Mutating a minibinder against Cse2

A phenylalanine, with its broad aromatic ring, sits next to a methionine in a loop of Cse2, a CRISPR-associated protein from Spirochaetia. This protein, possibly just one domain of it, was the target for a helical minibinder of 75 residues.

Target sequence: MESLIDNRKTNTFPLVLAQVVKWWSMTQGPRLNGERAMLKRCKSPDEVALQSMYYTLLESVLELEEVEMFRGVITTRLPLIVGVLVHVEQDTPGCPVAKAMGMKKQGSDRPVLSDLRFRRILRTEDSSELYISMIRIIKMLGNRADVKDVIQSLYFWNDQTRKGWASQYYLQKDMY

Starting binder: SPLDVDVDKLSDEEVADLKNSLAFALLFRRYTGSKDKFTKKEARTYKIYKRYLKKNGANKIEKELLKALEKIYNR

Predicted structure:
């Protein structure tokens, strides 16, 4: 009989993160090419929320007893995450997305994402605007991104995350 | 001081937005280990939601949420 329920209810995000990563890995297989393509055509988080493949993930997350208190947060934020994440085709663990945005393009002194565009993203509060911007950025990065970092950043899109992104984007020298 | 929001006029969607904002604040602090006090916006949201639940009743999960939020509010 297992009875270790107590402490796990106080920090549920790692459980959500694990389910989303597992879902993302599953979607990379050829059997889901059609459904992945339909997700990639969604123009907003609201359109993502109509897709069967989104509901496969949502159901697996909501079945977790530990997330009951946070169901509203999850259902509000997960469509944005799913719609962006489907454009990531290769995981780059250890290269956070804001760091990648600030790295120099091949043969150039200019970053992948310009300073002006980066500052505009940091000011973004609307999830539909963030959705479009993030998909564009993922494509500019060659459809490569740190999957966990994308999930964490979009799930906790707040001032602390924005400050962390600024540090990652501007303090490139410590990364080499 | 008295809040300007009439909790009797809140729609179900507005109540869910208050709840979700506070649940997010709790979840973030638990994940990061932050000891930060509520921001002014978070504290205002907490007071509105607390008034709403005192007037309309709270289920078990809502009571647990309020208890956890009260600890942050009183920092």
């Amino acid at each position: 009989m297992e009875s270790l329920i107590d402490n796990r209810k106080t920090n549920t995000f790692p459980l959500v993160l694990a389910q989303v990563v597992k879902w993302w890995s599953m979607t990379q297989g050829p059997r889901l090419n059609g459904e992945r393509a339909m997700l990639k055509r969604c123009k907003s988080p609201d359109e993502v929320a109509l897709q069967s493949m989104y509901y496969t993930l949502l159901e697996s997350v909501l079945e977790l007893e530990e997330v009951e208190m946070f169901r509203g947060v999850i259902t509000t934020r997960l469509p944005l995450i799913v719609g962006v994440l489907v454009h990531v085709e290769q995981d780059t663990p250890g290269c956070p997305v804001a760091k990648a945005m600030g790295m120099k393009k091949q043969g150039s002194d200019r970053p992948v994402l310009s300073d002006l565009r980066f500052r505009r993203i940091l000011r973004t509060e609307d999830s539909s605007e963030l959705y479009i911007s993030m998909i564009r950025i993922i494509k500019m990065l060659g459809n490569r991104a740190d999957v966990k970092d994308v999930i964490q950043s979009l799930y906790f899109w707040n001032d602390q995350t924005r400050k962390g992104w600024a540090s990652q984007y501007y303090l490139q020298k410590d990364m080499y | 001081s008295p809040l300007d929001v009439d909790v009797d006029k809140l729609s179900d969607e507005e109540v869910a937005d208050l709840k979700n904002s506070l649940a997010f604040a709790l979840l973030f602090r638990r994940y990061t280990g932050s000891k930060d006090k509520f921001t002014k916006k978070e504290a205002r949201t907490y007071k509105i939601y607390k008034r709403y639940l005192k007037k309309n009743g709270a289920n078990k999960i809502e009571k647990e949420l309020l208890k956890a939020l009260e600890k942050i509010y009183n920092r």

All the structures and effects here came from a prediction model, and real binding may differ. At each step a script mutated the baseline, the best design up to that point, and only a variant that scored above it was carried forward. Every mutation was in the binder.

The first step, L26K + I61V, reduced predicted binding. It put a charge in place of a leucine on helix 1 and shortened an isoleucine on helix 3. Neither the starting design nor this variant docked convincingly, so there were no reliable contacts to interpret.

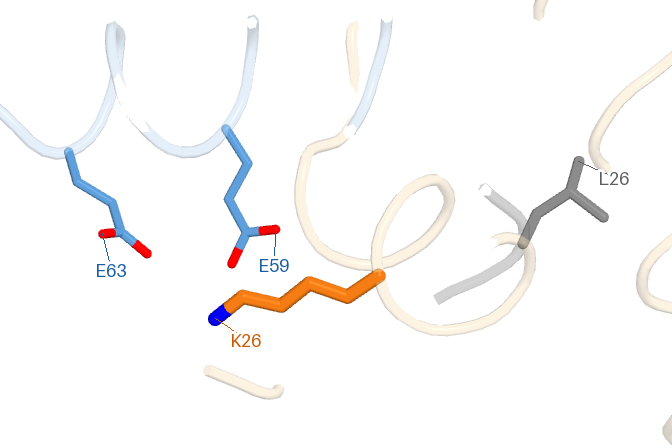
L26K near target E59 and E63, with the old binder laid onto the new pose, the old side chain in gray, the new one in orange and target residues in blue. Throughout, dashed lines are the polar contacts of just the one model drawn; the text goes by what most predictions agree on, which may be fewer bonds.

N20M + E64Y was also expected to be a weaker binder. Polar residues on helices 1 and 3 became greasier, but the binder's position on the target remained uncertain.

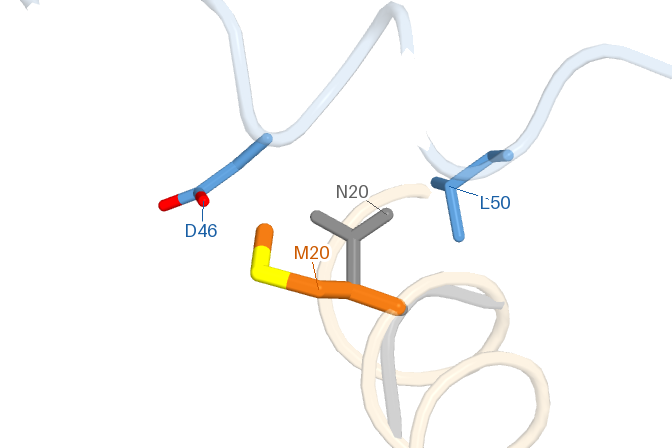
N20M near target D46 and L50, with the old binder laid onto the new pose.

A23M + R30Y scored below the baseline. Helix 1 gained a methionine and exchanged a positive charge for an aromatic ring, again without a trustworthy placement that could explain the result.

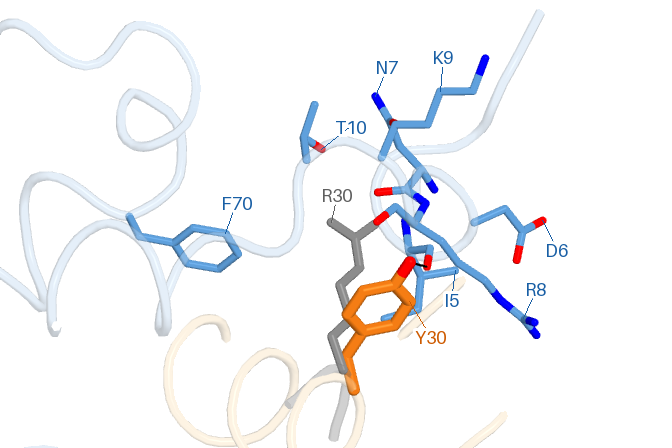
R30Y with target residues I5 through T10 and F70.

With F24Y + L27W, predicted binding was weaker. Both side chains on helix 1 grew, and the complex was still poorly defined. The starting design remained the baseline.

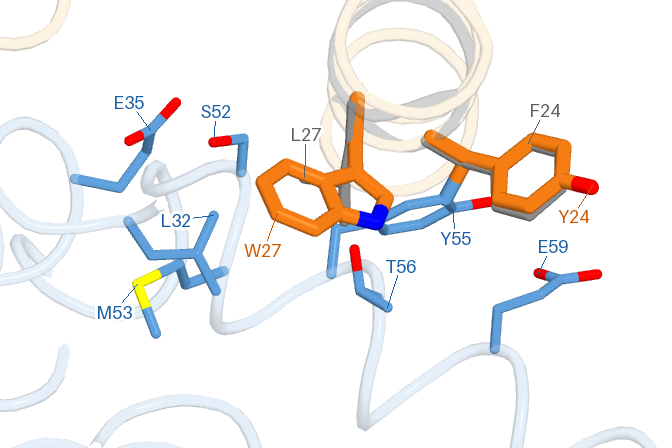
F24Y + L27W near target L32, M53, Y55 and T56, with the old binder laid onto the new pose.

F24S + F28Y improved predicted binding and became the baseline. The binder now had a well-defined position, with helix 1 lying along the target: S24 rested against target V73, and Y28 against target F156 and Q160. Removing a large ring at 24 may have let the helix approach, and a tyrosine at 28 could suit a spot that is part aromatic and part polar. The two mutations came together, so their shares could not be separated.

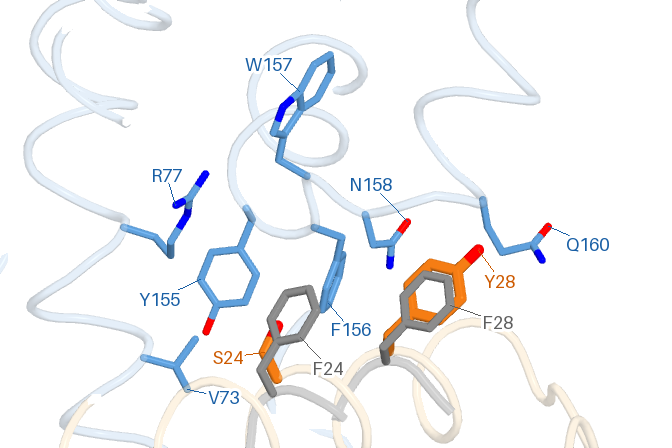
F24S + F28Y with target V73, F156, Q160 and nearby residues.

A23I + Y31I was a far poorer predicted binder. In the baseline, A23 sat against the loop phenylalanine, target F70, while Y31 lay on target F13, P14, Q152 and F156 and hydrogen bonded to Q152. The variant could no longer be placed reliably. Isoleucine might crowd the first position, and it offers neither a ring nor a hydroxyl at the second, so either mutation could have been responsible.

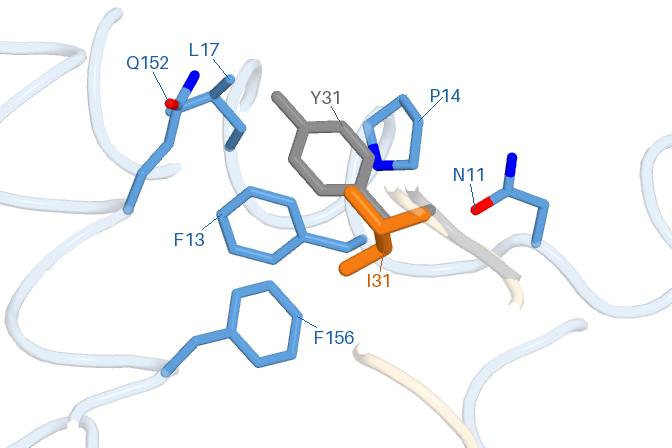
Y31I near target F13, P14, Q152 and F156, with the variant laid onto the earlier pose.

Predicted binding was stronger with K40E, and the mutation was kept. This position on helix 2 had no consistent contact with the target as either lysine or glutamate, and elsewhere binder R30 stopped packing against target T10. The charge reversal may have acted at a distance, but the contacts did not account for the gain.

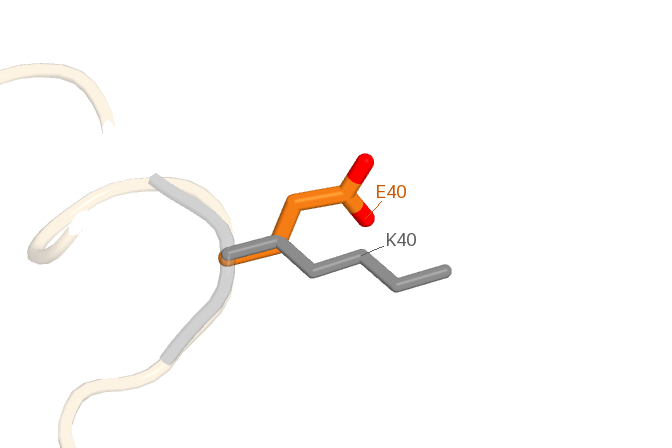
K40E, with no target residue close enough to be drawn.

L27Y + Y31H scored far below the baseline. L27 had been nestled among target T12, F13, F70, Y155 and F156, a largely aromatic pocket next to the seat of Y31, and the variant had no dependable docking. A rigid tyrosine may be too big for that pocket, and histidine may fall short of the bond that Y31 made to target Q152.

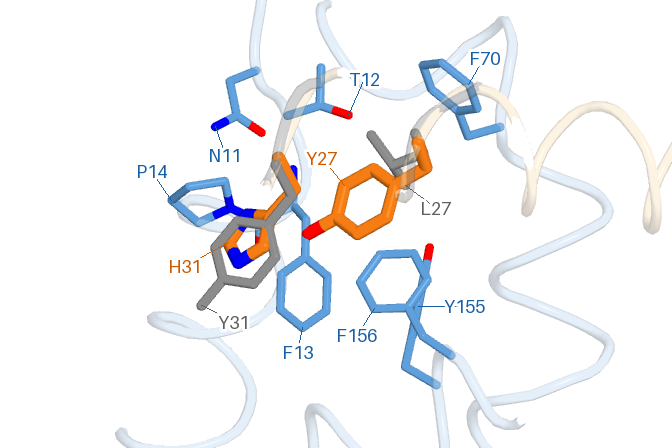
L27Y + Y31H near target F13, F70, Y155 and F156, with the variant laid onto the earlier pose.

S24D + E64L reduced predicted binding. D24 kept the contact with target V73 and added a salt bridge to target R77. On helix 3, E64 had only grazed target M69, and L64 grazed M69 and R8. The salt bridge was not enough to rescue the pair, perhaps because a charge beside a valine is costly to shield from water, or because the leucine was left mostly exposed.

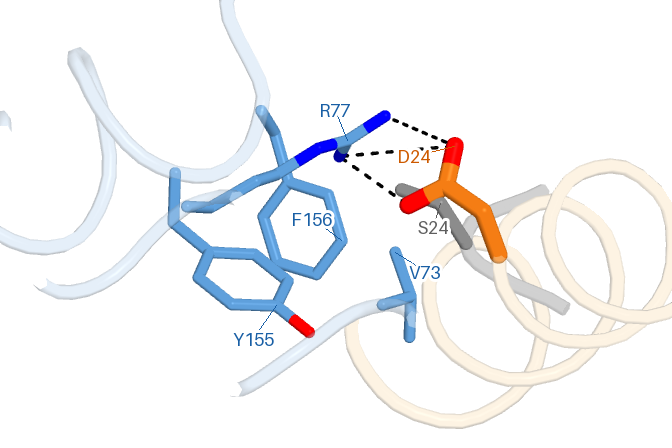
S24D with target V73, R77, Y155 and F156.

L27Q on its own was expected to be a much weaker binder. The leucine's contacts in the aromatic pocket gave way to an uncertain placement. In this baseline, a polar amide apparently could not make up for the lost hydrophobic packing.

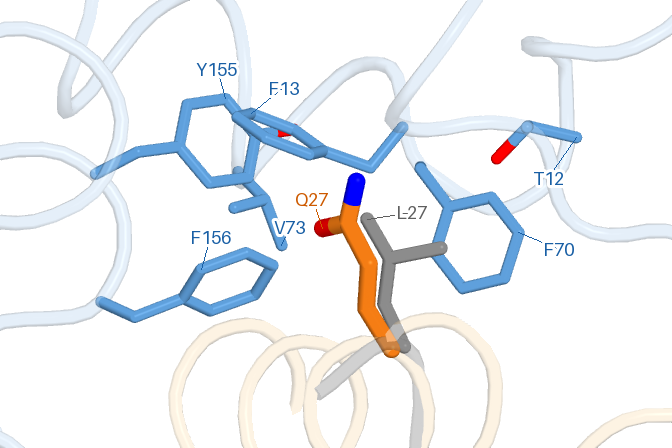
L27Q near target T12, F13, F70, Y155 and F156, with the variant laid onto the earlier pose.

Predicted binding was also greatly reduced by I61K. From helix 3, I61 had leaned on target E68 and M69, and with lysine the binder lost its defined position. Although a neighboring glutamate might seem to invite a positive charge, the result suggested that nonpolar contact with the methionine mattered more.

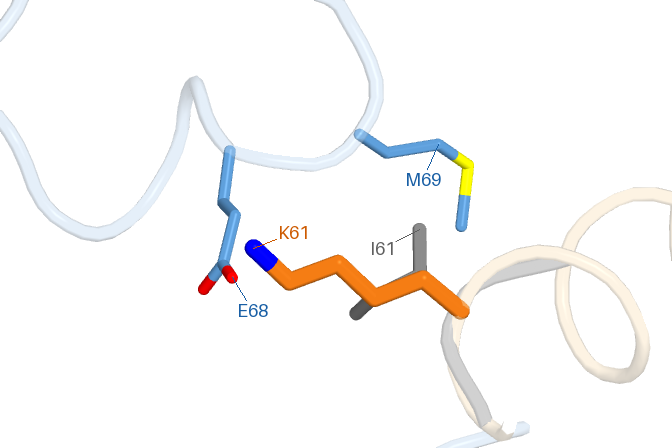
I61K near target E68 and M69, with the variant laid onto the earlier pose.

A23M, this time alone, was a much poorer predicted binder. The methionine reached target M69 as well as F70, and binder K41 gained a salt bridge to target E125. However, binder L26 came off target F70, L27 off F13, and I61 off E68. The longer side chain probably wedged the surfaces apart where alanine had let them meet.

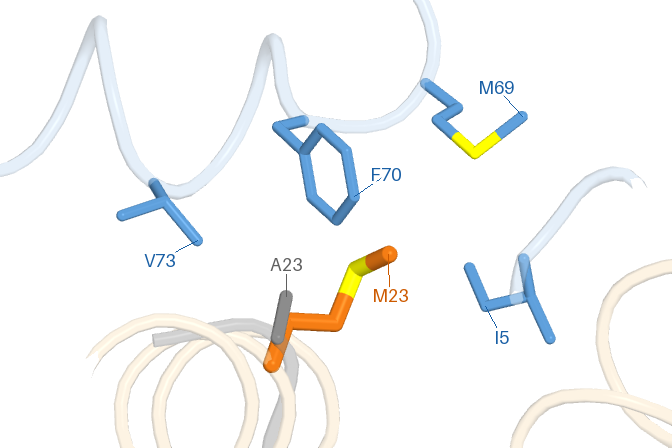
A23M with target I5, M69, F70 and V73.

With Y28W, predicted binding was far weaker. The tyrosine had lain against target F156 and Q160, whereas the tryptophan variant found no convincing placement. Aromatic character was evidently not sufficient, and the wider ring or the missing hydroxyl may have spoiled the fit.

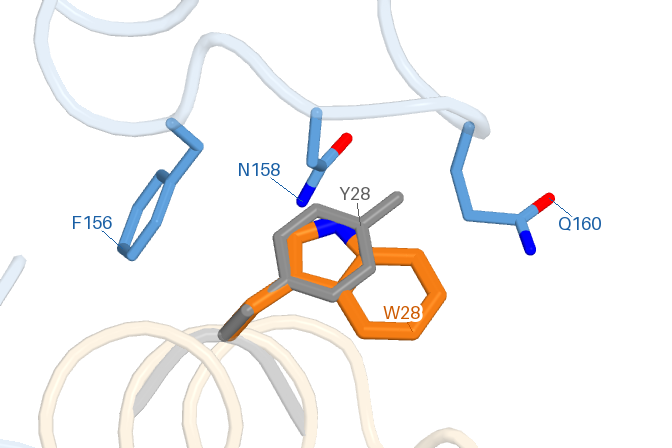
Y28W near target F156, N158 and Q160, with the variant laid onto the earlier pose.

R30H + L65I scored far below the baseline. R30 had rested on target N7 and hydrogen bonded to its backbone. H30 instead bonded to target T10 and packed against T10 and N11, keeping a backbone hydrogen bond to N11. On helix 3, I65 touched target M69 just as the leucine had. Meanwhile binder S24 lost target V73 and L27 lost F13, which suggested that one or both mutations had shifted helix 1 in its seat.

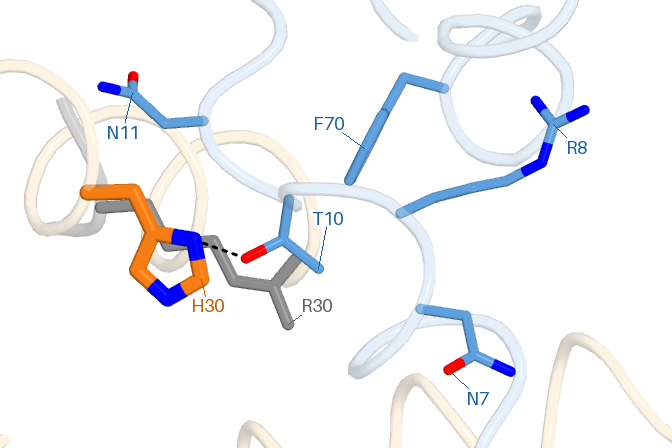
R30H with target N7, R8, T10, N11 and F70.

L27I + Y28T was expected to be a much weaker binder. L27 had occupied the aromatic pocket and Y28 had covered target F156 and Q160, but the variant did not dock reliably. Both new side chains branch close to the backbone, which is less comfortable in a helix, and threonine probably lacked the tyrosine's reach.

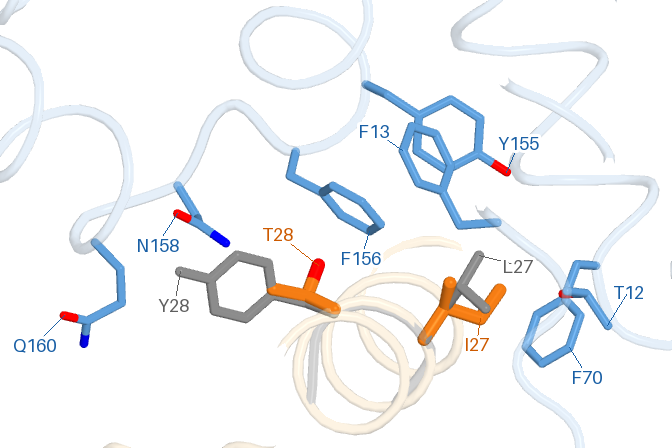
L27I + Y28T near target F13, F70, Y155, F156 and Q160, with the variant laid onto the earlier pose.

R30A greatly improved predicted binding and became the baseline. The hydrogen bonds to target N7 and N11 were gone, but the alanine packed against target T10 and N11, and binder L26 gained a contact with T10. A small side chain probably let helix 1 settle closer to this stretch of the target than arginine or histidine allowed, and alanine also suits a helix well.

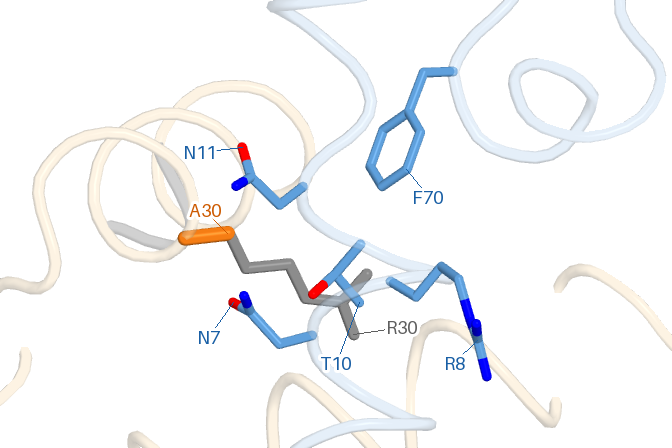
R30A with target N7, R8, T10, N11 and F70.

K19Y + L27Q was a better predicted binder and was carried forward. K19 had made no lasting contact, whereas Y19 lay on target M69 and hydrogen bonded to its backbone. L27 had by now been touching only target F70, Y155 and F156. Q27 kept those, added F13, and hydrogen bonded to T12 and Y155, while binder N20 gained a bond to the backbone of target V73. L27Q had scored far below an earlier baseline, so Y19, A30 or both may have held the helix where the amide could find its partners. Neither mutation was tried alone on this baseline.

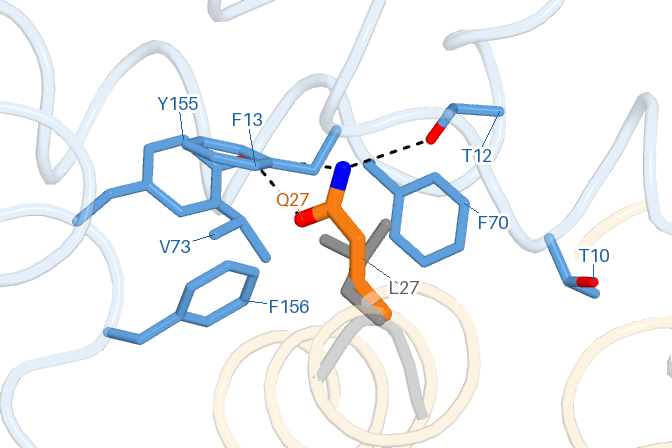
L27Q with target T12, F13, F70, Y155 and F156.

I61M + L65T left predicted binding essentially unchanged, and the baseline stayed. M61 rested on target E68 and M69 as the isoleucine had, T65 only brushed M69 where the leucine had packed against it, and binder N20 lost its bond to target V73. Methionine probably preserved the nonpolar contact that lysine could not supply.

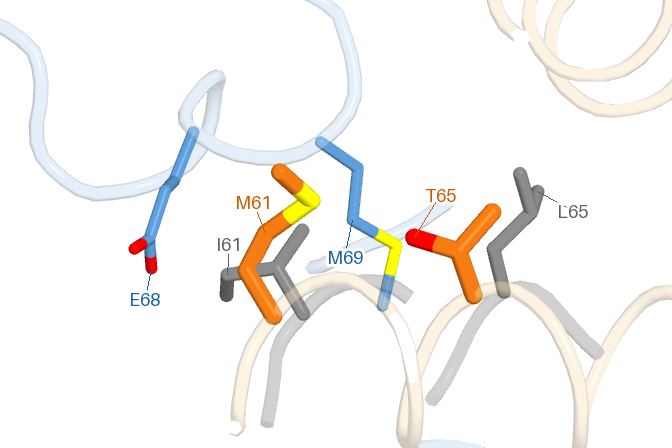
I61M + L65T with target E68 and M69.

The best design overall carried K19Y + F24S + L27Q + F28Y + R30A + K40E. It scored far above the start and had a confidently predicted interface.

Final binder: SPLDVDVDKLSDEEVADLYNSLASALQYRAYTGSKDKFTEKEARTYKIYKRYLKKNGANKIEKELLKALEKIYNR

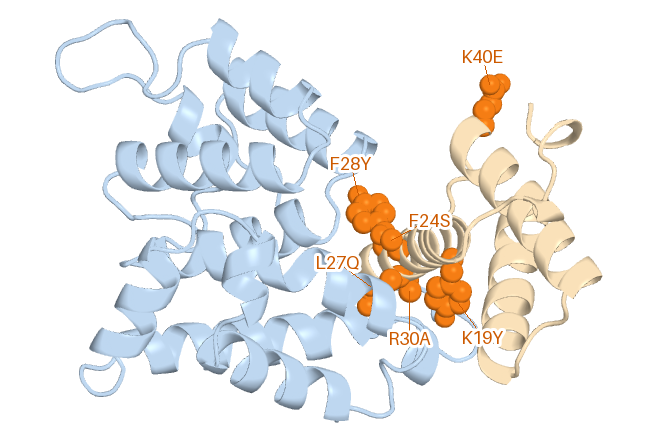
The final complex, with the target in pale blue, the binder in pale orange and the side chains that differ from the start as orange spheres.

Against this target, the predictions favored a helix lying close along an aromatic patch. Binder Y28 and Y31 covered target F156, with Y31 also reaching F13 and P14 and bonding to Q152, and every variant that replaced either tyrosine scored far lower. Small side chains were favored at 23, 24 and 30, facing target F70, V73 and T10, where bulk seemed best avoided even when it added contacts. Position 27 suited a medium, flexible side chain: leucine, or glutamine bonding to target T12 and Y155, though the latter only alongside Y19 and A30. Binder L26 against target T10 and F70, and N20 against G72 and V73, filled out this face. Around target M69, the predictions favored a tyrosine at 19 and a nonpolar residue rather than lysine at 61, while 65 appeared more tolerant. Glutamate was preferred to lysine at 40 for reasons the contacts did not reveal, but neither variant that added a salt bridge to the target improved predicted binding.